User: What surface does this nanobody cover on its target, a rhodanese-like domain-containing protein from Flavobacteriaceae?
Target: MSFLSSLFGINTKKNKAITSLNANQFKTAIATKNVQLLDVRTVSEFKSGHIKGAKNIDSFSSAFNSEIEKLDKQKAVYVYCKSGVRSKQSAKKLAAVGFTEIYNLKHGLLSYK
Starting nanobody: QVQLVESGGGPVEAGGSLRLSCAASGRTFNLLFMAWFRQAPGKEREFLSVLNLINGATSIADSVKGRFTMSRDPAKITVYLQMNGLKPEDTAVYYCAARELGFYGAYVREDGYGDWGQGTQVTVSS

Predicted structure:
Amino acid sequence: MSFLSSLFGINTKKNKAITSLNANQFKTAIATKNVQLLDVRTVSEFKSGHIKGAKNIDSFSSAFNSEIEKLDKQKAVYVYCKSGVRSKQSAKKLAAVGFTEIYNLKHGLLSYK
Amino acid sequence: QVQLVESGGGPVEAGGSLRLSCAASGRTFNLLFMAWFRQAPGKEREFLSVLNLINGATSIADSVKGRFTMSRDPAKITVYLQMNGLKPEDTAVYYCAARELGFYGAYVREDGYGDWGQGTQVTVSS
């Protein structure tokens, strides 16, 4: 591999900080106390029903970045949405600001009972 | 309960290599992390490496990066610490640790783990 290839290569960064959990793993993980649990759906979706204990931070809100800066970056954060798409994108933003343990609900609430 | 058993320690000459193993047994289906720490005489336990059992990612402490690597047996819950270029300052008791899903704490700290092995002695002579 050439130096130029490395310099301009397309290296997709694997995000070590993000772990995608299935529904059973996610339930197990958040059943303990003192978890940072984020619902990144809209306020309307949140009010229609959400996982107990979740804090709503809409992933498309202009306040999203400022709200996640208020969280404890030294603690694990668990994120979910309806299908897993918004929460996976939100997890990348959390990693970018310094969270090192981020858990995403794979397939979102659609897979969650 | 998760039980952790380390092996592979012992005496080694400076510049040499050792591979430590840690086998996990018991209620292992909820394990998230397995990690290596070490404790030299008179010092606190030092984080060395962690392996995420769900996504396969590893992290290595800067102090041993390039010399130590962590891996796992794909067929069972056993992790390894390959230690190359050993120095007398690597002399320590090496501990395996495990953390289950939902456990509180940072993975670089000893209080981030609920299960610990008994340790295996590594002694590096000049």

Advisor: It covers a stretch near the target's N-terminus, an adjoining helix and a strand near the C-terminus. The structures and outcomes discussed here are all computed, not measured. Numbering is sequential along each chain, with no antibody scheme.

User: Each trial builds on the running best and is compared with it. Should Y104D go into affinity maturation?

Advisor: Yes; it is predicted to boost binding and becomes the running best. Tyr104 in CDR3 rests against target Lys75, whereas aspartate makes no steady contact. The contacts don't explain the gain, though longer-range attraction to that lysine is conceivable.

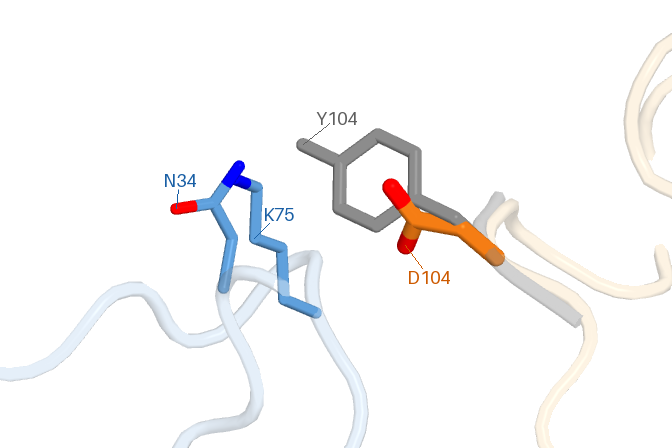
Y104D near target Asn34 and Lys75, with the old side chain gray, the new one orange and target residues blue. These views use one predicted model apiece and draw its polar contacts as dashes; the text counts only contacts that most of the models share.

User: Is complex formation favoured or disfavoured by L32F/F33N?

Advisor: Strongly disfavoured, in the prediction. In CDR1, Leu32 packs against target Tyr103, while Phe33 grazes target Glu101 and Tyr103. The variant has no reliable docking, so neither replacement can be singled out.

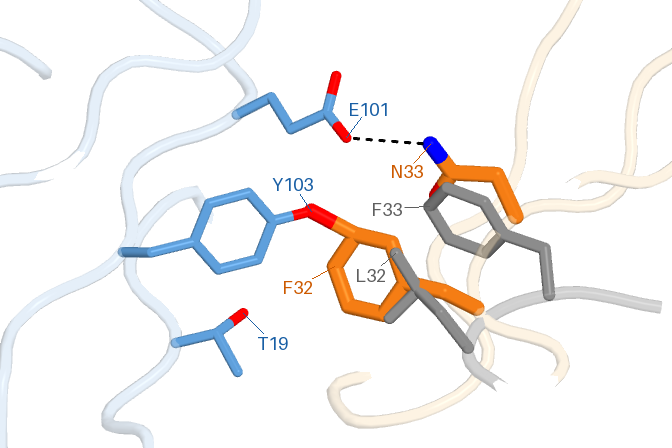
L32F/F33N with target Thr19, Glu101 and Tyr103.

User: How would you rate T58I/L101E for affinity?

Advisor: Strongly negative, by prediction. Thr58 in CDR2 makes a backbone hydrogen bond to target Lys16, and Leu101 in CDR3 nestles against target Leu21, Gln25 and Ala29. The variant cannot be placed confidently. Burying a charge on that largely nonpolar patch may be costly, but T58I could contribute too.

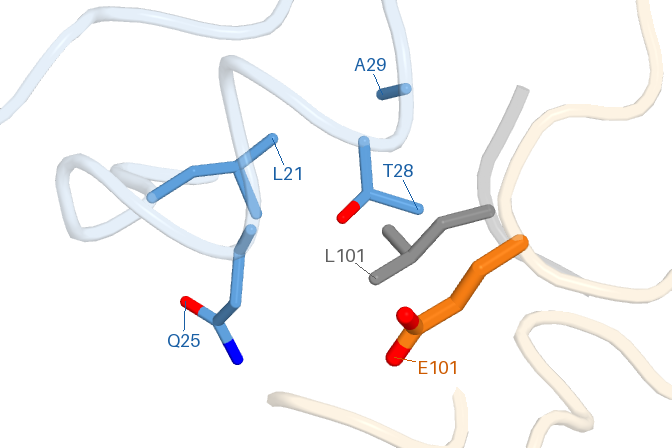
L101E with target Leu21, Gln25, Thr28 and Ala29.

User: Is binding diminished in the N55T/G102A variant?

Advisor: Yes, predicted binding falls sharply. In CDR2, Thr55 packs on target Thr19, which Asn55 only brushes in the running best. But Ala102 in CDR3 lacks glycine's backbone hydrogen bond to target Thr32, and binder Tyr107 loses its own to target Glu101. The added methyl may disturb the loop, though it isn't tested alone.

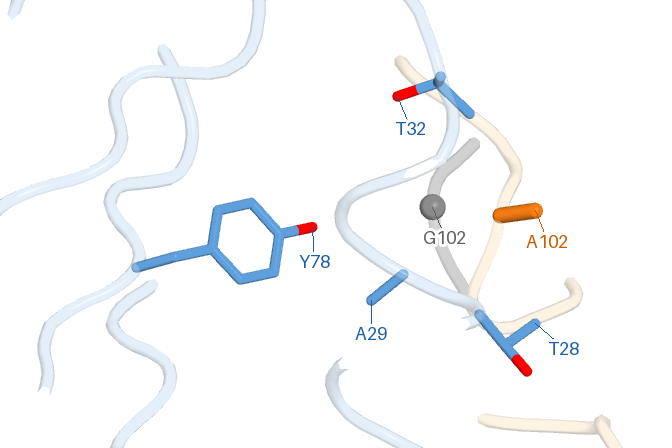
G102A with target Thr28, Ala29, Thr32 and Tyr78.

User: What is your best estimate for G105S/Y107H?

Advisor: It weakens binding, by this estimate. CDR3 position 105 hardly reaches target Glu101 as either residue. His107 keeps tyrosine's packing and backbone hydrogen bond to that glutamate and adds another hydrogen bond, so the contacts leave the decline unexplained.

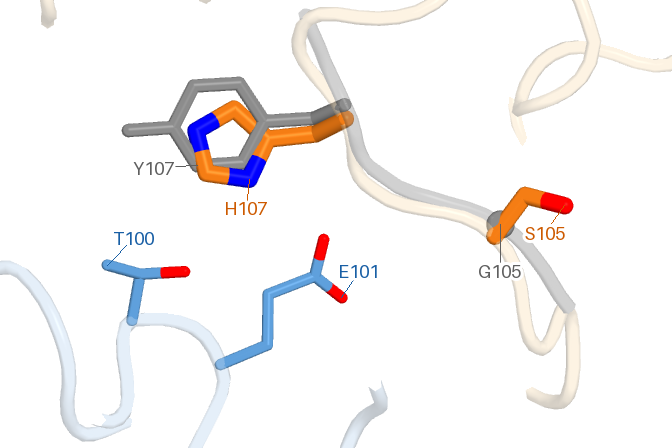
G105S/Y107H with target Thr100 and Glu101.

User: Would you expect L32E/F33M to loosen the binder's hold?

Advisor: Yes, the modelled hold loosens. Glu32 still packs on target Tyr103 and adds a hydrogen bond, while Met33 only skims that ring. CDR2 also gains contacts with target Lys16, Thr19 and Leu21. The cost of stripping water from the glutamate might outweigh all this.

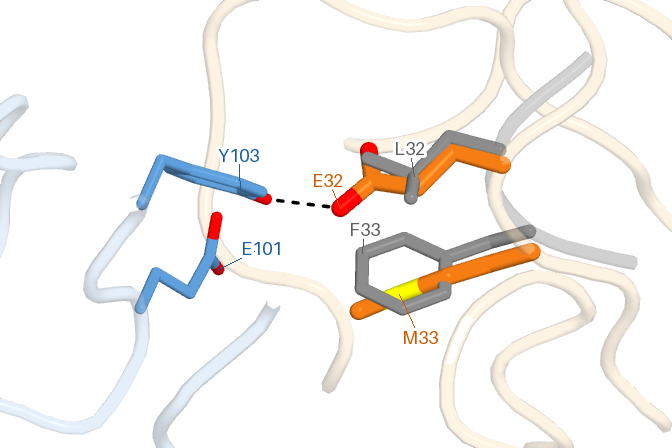
L32E/F33M with target Glu101 and Tyr103.

User: Does N30D belong in affinity maturation?

Advisor: No; it is predicted to undermine binding. This CDR1 position lies just within reach of target Thr28 before and after. The new negative charge may be unwelcome, but no contact change shows why.

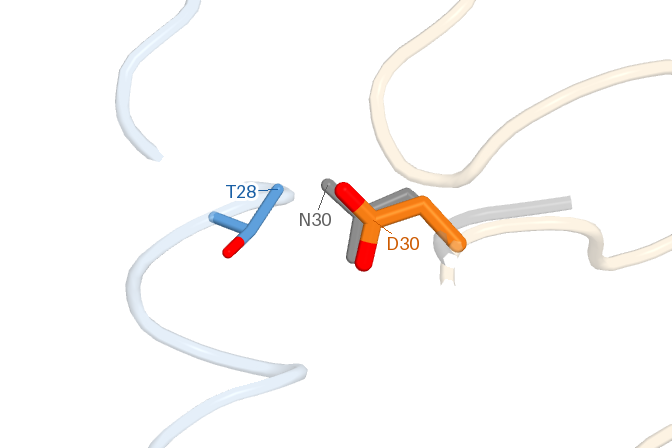
N30D with target Thr28.

User: Does Y107D favour or disfavour the complex?

Advisor: It heavily disfavours the modelled complex. Tyrosine's packing and backbone hydrogen bond to target Glu101 disappear, aspartate finds no stable partner, and the nanobody shifts, with its Ala57 now against target Lys16. Repulsion between the two acids is a plausible cause in this sequence.

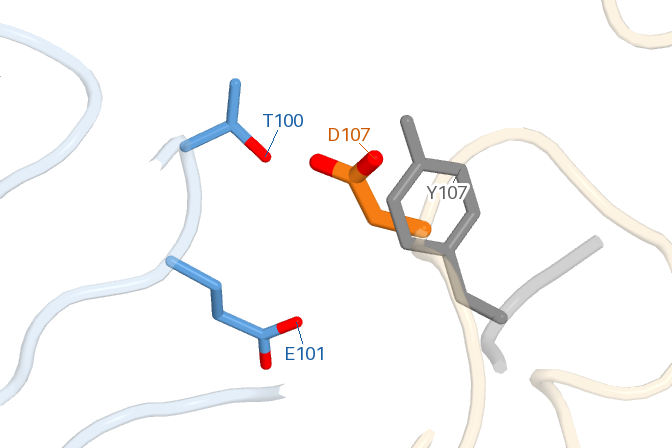
Y107D with target Thr100 and Glu101.

User: Is N52K positive, negative or null for affinity?

Advisor: Very negative, the prediction suggests. Asn52 in CDR2 hydrogen-bonds to target Thr19, and with lysine no dependable binding position emerges. A long, charged side chain probably cannot replace that short polar link.

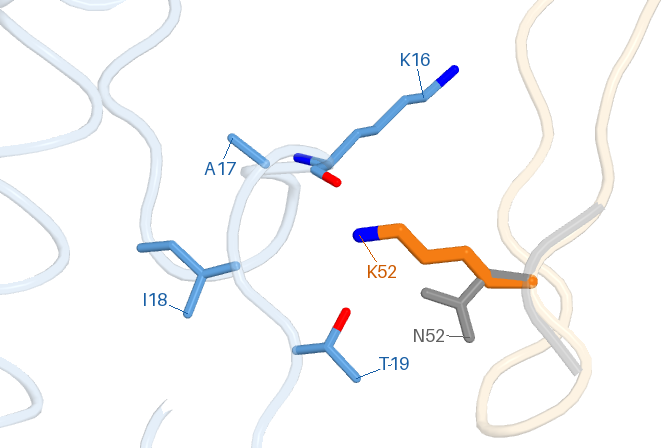
N52K laid onto the earlier design's pose, with target Lys16, Ala17, Ile18 and Thr19.

User: Does N30L/L32R diminish binding?

Advisor: Yes, greatly, as computed. Binder Asn30 only grazes target Thr28, whereas Leu32 packs on target Tyr103, so arginine disturbing that packing is the likelier cause. That remains a guess, since two residues change and the variant's docking is uncertain.

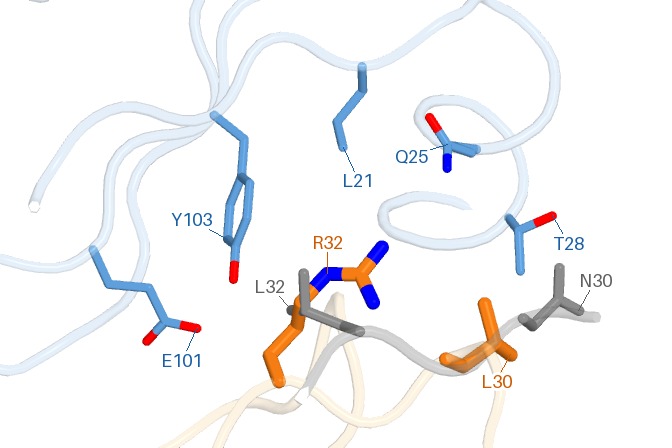
N30L/L32R with target Leu21, Gln25, Thr28, Glu101 and Tyr103.

User: Does L101W strengthen, weaken or preserve binding?

Advisor: It weakens it severely, by this estimate. Leucine fits against target Leu21, Gln25 and Ala29, but tryptophan yields no trustworthy arrangement. Its double ring is probably too bulky for the space beside the helix.

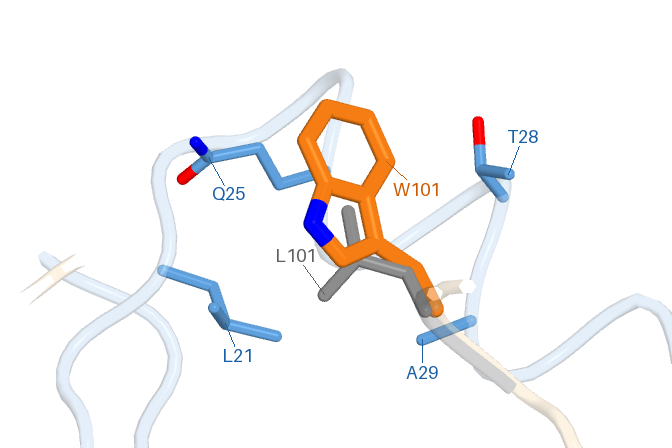
L101W with target Leu21, Gln25, Thr28 and Ala29.

User: Would L101F loosen the hold?

Advisor: Yes, the predicted hold is far looser. Phenylalanine touches the same three target residues as leucine, and binder Ala57 gains contact with target Lys16. The contacts alone don't account for the drop, but together with tryptophan it suggests that this patch suits a branched aliphatic shape better than a flat ring.

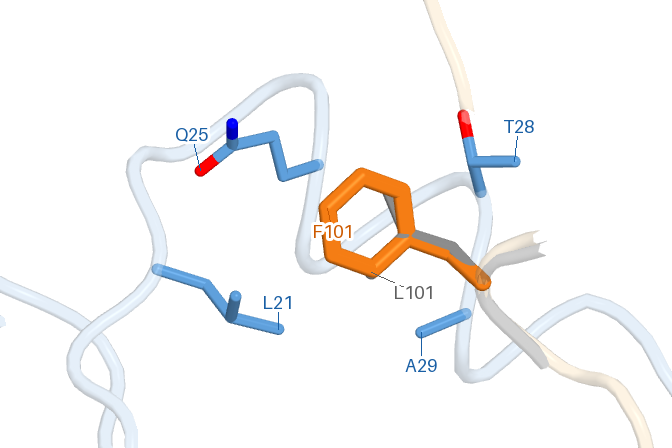
L101F with target Leu21, Gln25, Thr28 and Ala29.

User: Should F29S/F33K go into the maturation round?

Advisor: Yes; the pair is predicted to improve binding and joins the running best. CDR1 position 29 has no lasting target contact either way. Binder Lys33 forms a salt bridge with target Glu101, which phenylalanine only brushed. Binder Ala57 meets target Lys16, while Tyr107 gives up its packing and backbone hydrogen bond to the glutamate. The salt bridge is a plausible source of the gain, though neither replacement is isolated.

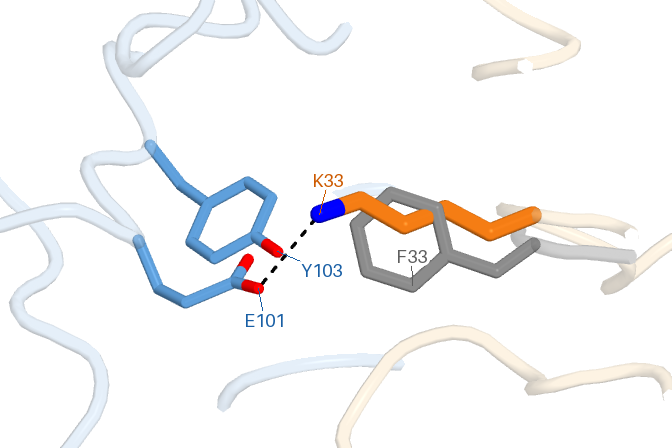
F33K with target Glu101 and Tyr103.

User: Is complex formation favoured or disfavoured by K33R/Y107M?

Advisor: Neither; predicted formation is about the same, and the running best stays. Arg33 keeps the salt bridge and adds a hydrogen bond to target Tyr103. Met107 packs on target Glu101, which tyrosine now scarcely reaches. Binder Leu101 gains target Thr28, while Ala57 leaves target Lys16. Either positive residue seems workable at 33.

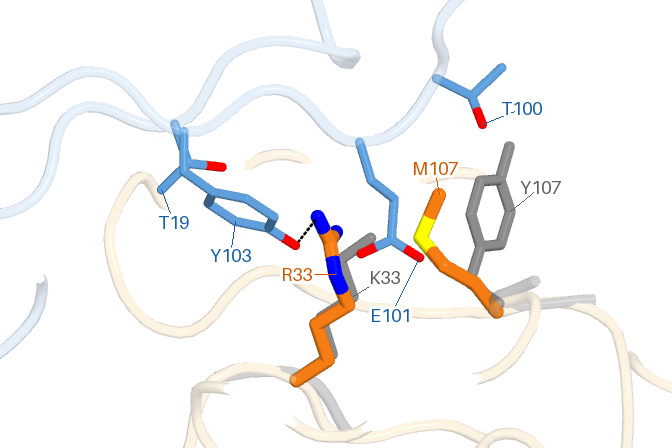
K33R/Y107M with target Thr19, Thr100, Glu101 and Tyr103.

User: How does L32S/Y107N rate for affinity?

Advisor: Negative, according to the prediction. Asn107 gains a hydrogen bond to target Glu101, but little Ser32 loses leucine's packing on target Tyr103. The lost nonpolar contact may matter more than the new bond.

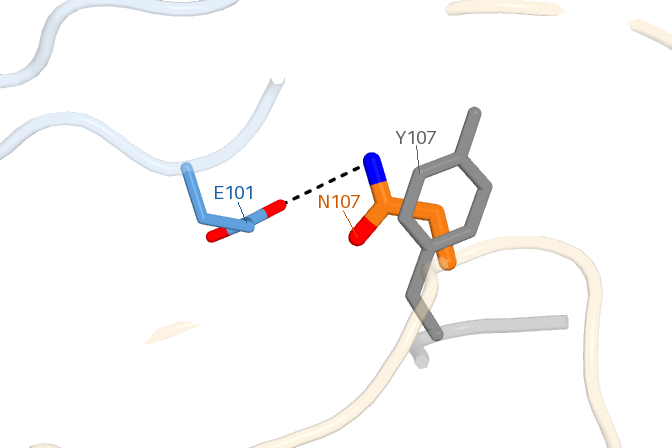
Y107N with target Glu101.

User: Is binding diminished with L101S/G102H?

Advisor: Yes, drastically in the prediction, with no convincing docked arrangement. Serine is too small to reproduce leucine's packing on target Leu21, Gln25 and Ala29. Histidine adds bulk where glycine now lightly touches target Ala29, Thr32 and Tyr78. Either could be responsible.

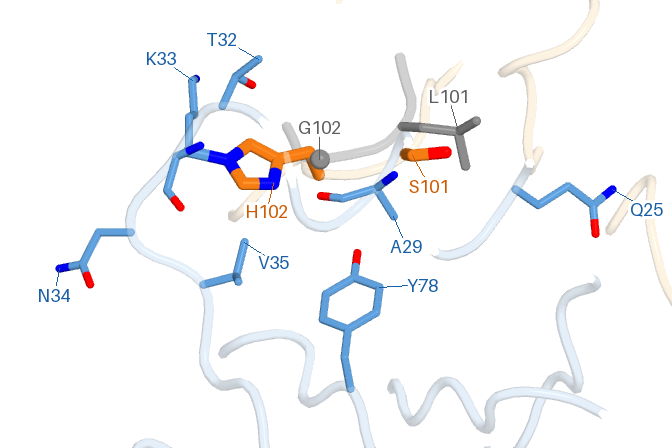
L101S/G102H with nearby target residues including Gln25, Ala29, Thr32 and Tyr78.

User: What is your estimate for L31I/Y107D?

Advisor: It strengthens binding, by this estimate, and both replacements are kept. CDR1 position 31 makes no steady contact as leucine or isoleucine. Asp107 sits close to the like charge of target Glu101, so the contacts don't explain the gain. Unlike in the earlier Y107D trial, tyrosine has little contact left to lose, and binder Lys33 may offset the repulsion. Ile31 could also help indirectly.

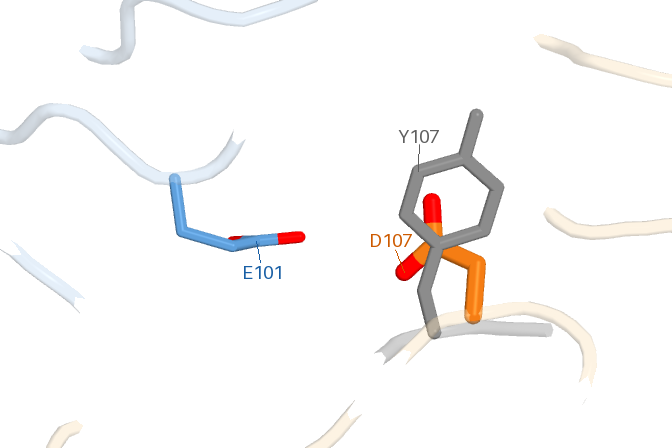
Y107D with target Glu101.

User: Which design is best overall?

Advisor: The one carrying F29S/L31I/F33K/Y104D/Y107D. It is predicted to bind far better than the start, with a confidently modelled interface.
Final nanobody: QVQLVESGGGPVEAGGSLRLSCAASGRTSNILKMAWFRQAPGKEREFLSVLNLINGATSIADSVKGRFTMSRDPAKITVYLQMNGLKPEDTAVYYCAARELGFDGADVREDGYGDWGQGTQVTVSS

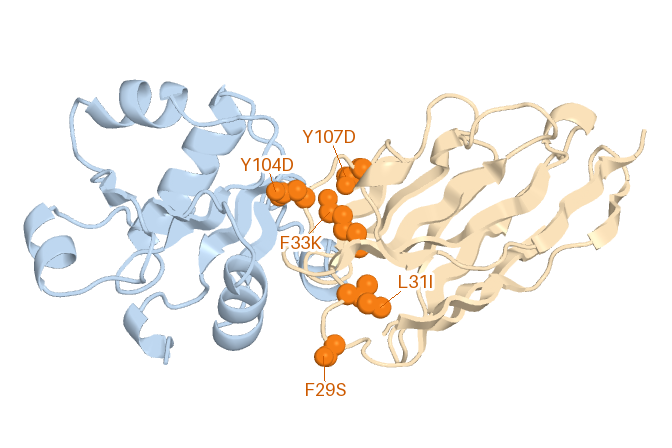
The final complex, with the target pale blue, the binder pale orange and side chains that differ from the start as orange spheres.

User: What does this target want from a binder?

Advisor: The predictions favour leucine at binder position 101, against target Leu21, Gln25 and Ala29, and at 32, against target Tyr103. They favour positive side chains around target Glu101: binder Arg99, and lysine or perhaps arginine at 33.

In CDR2, the favoured design has short polar Asn52 and Asn55 hydrogen-bonding to target Thr19, and Asn55 also bonding to target Lys14 and Ile18. Binder Ile54 packs on target Thr19 and Leu21, while Ala57 and the Thr58 backbone hold target Lys16.

The predictions argue against aromatic rings at binder position 101, lysine at 52 and aspartate at 30. Replacing binder Leu32 or Gly102 also looks risky, though that evidence comes from paired replacements. Aspartate is favoured at 104, but at 107 it fares well only in a design that also carries Ser29, Ile31 and Lys33.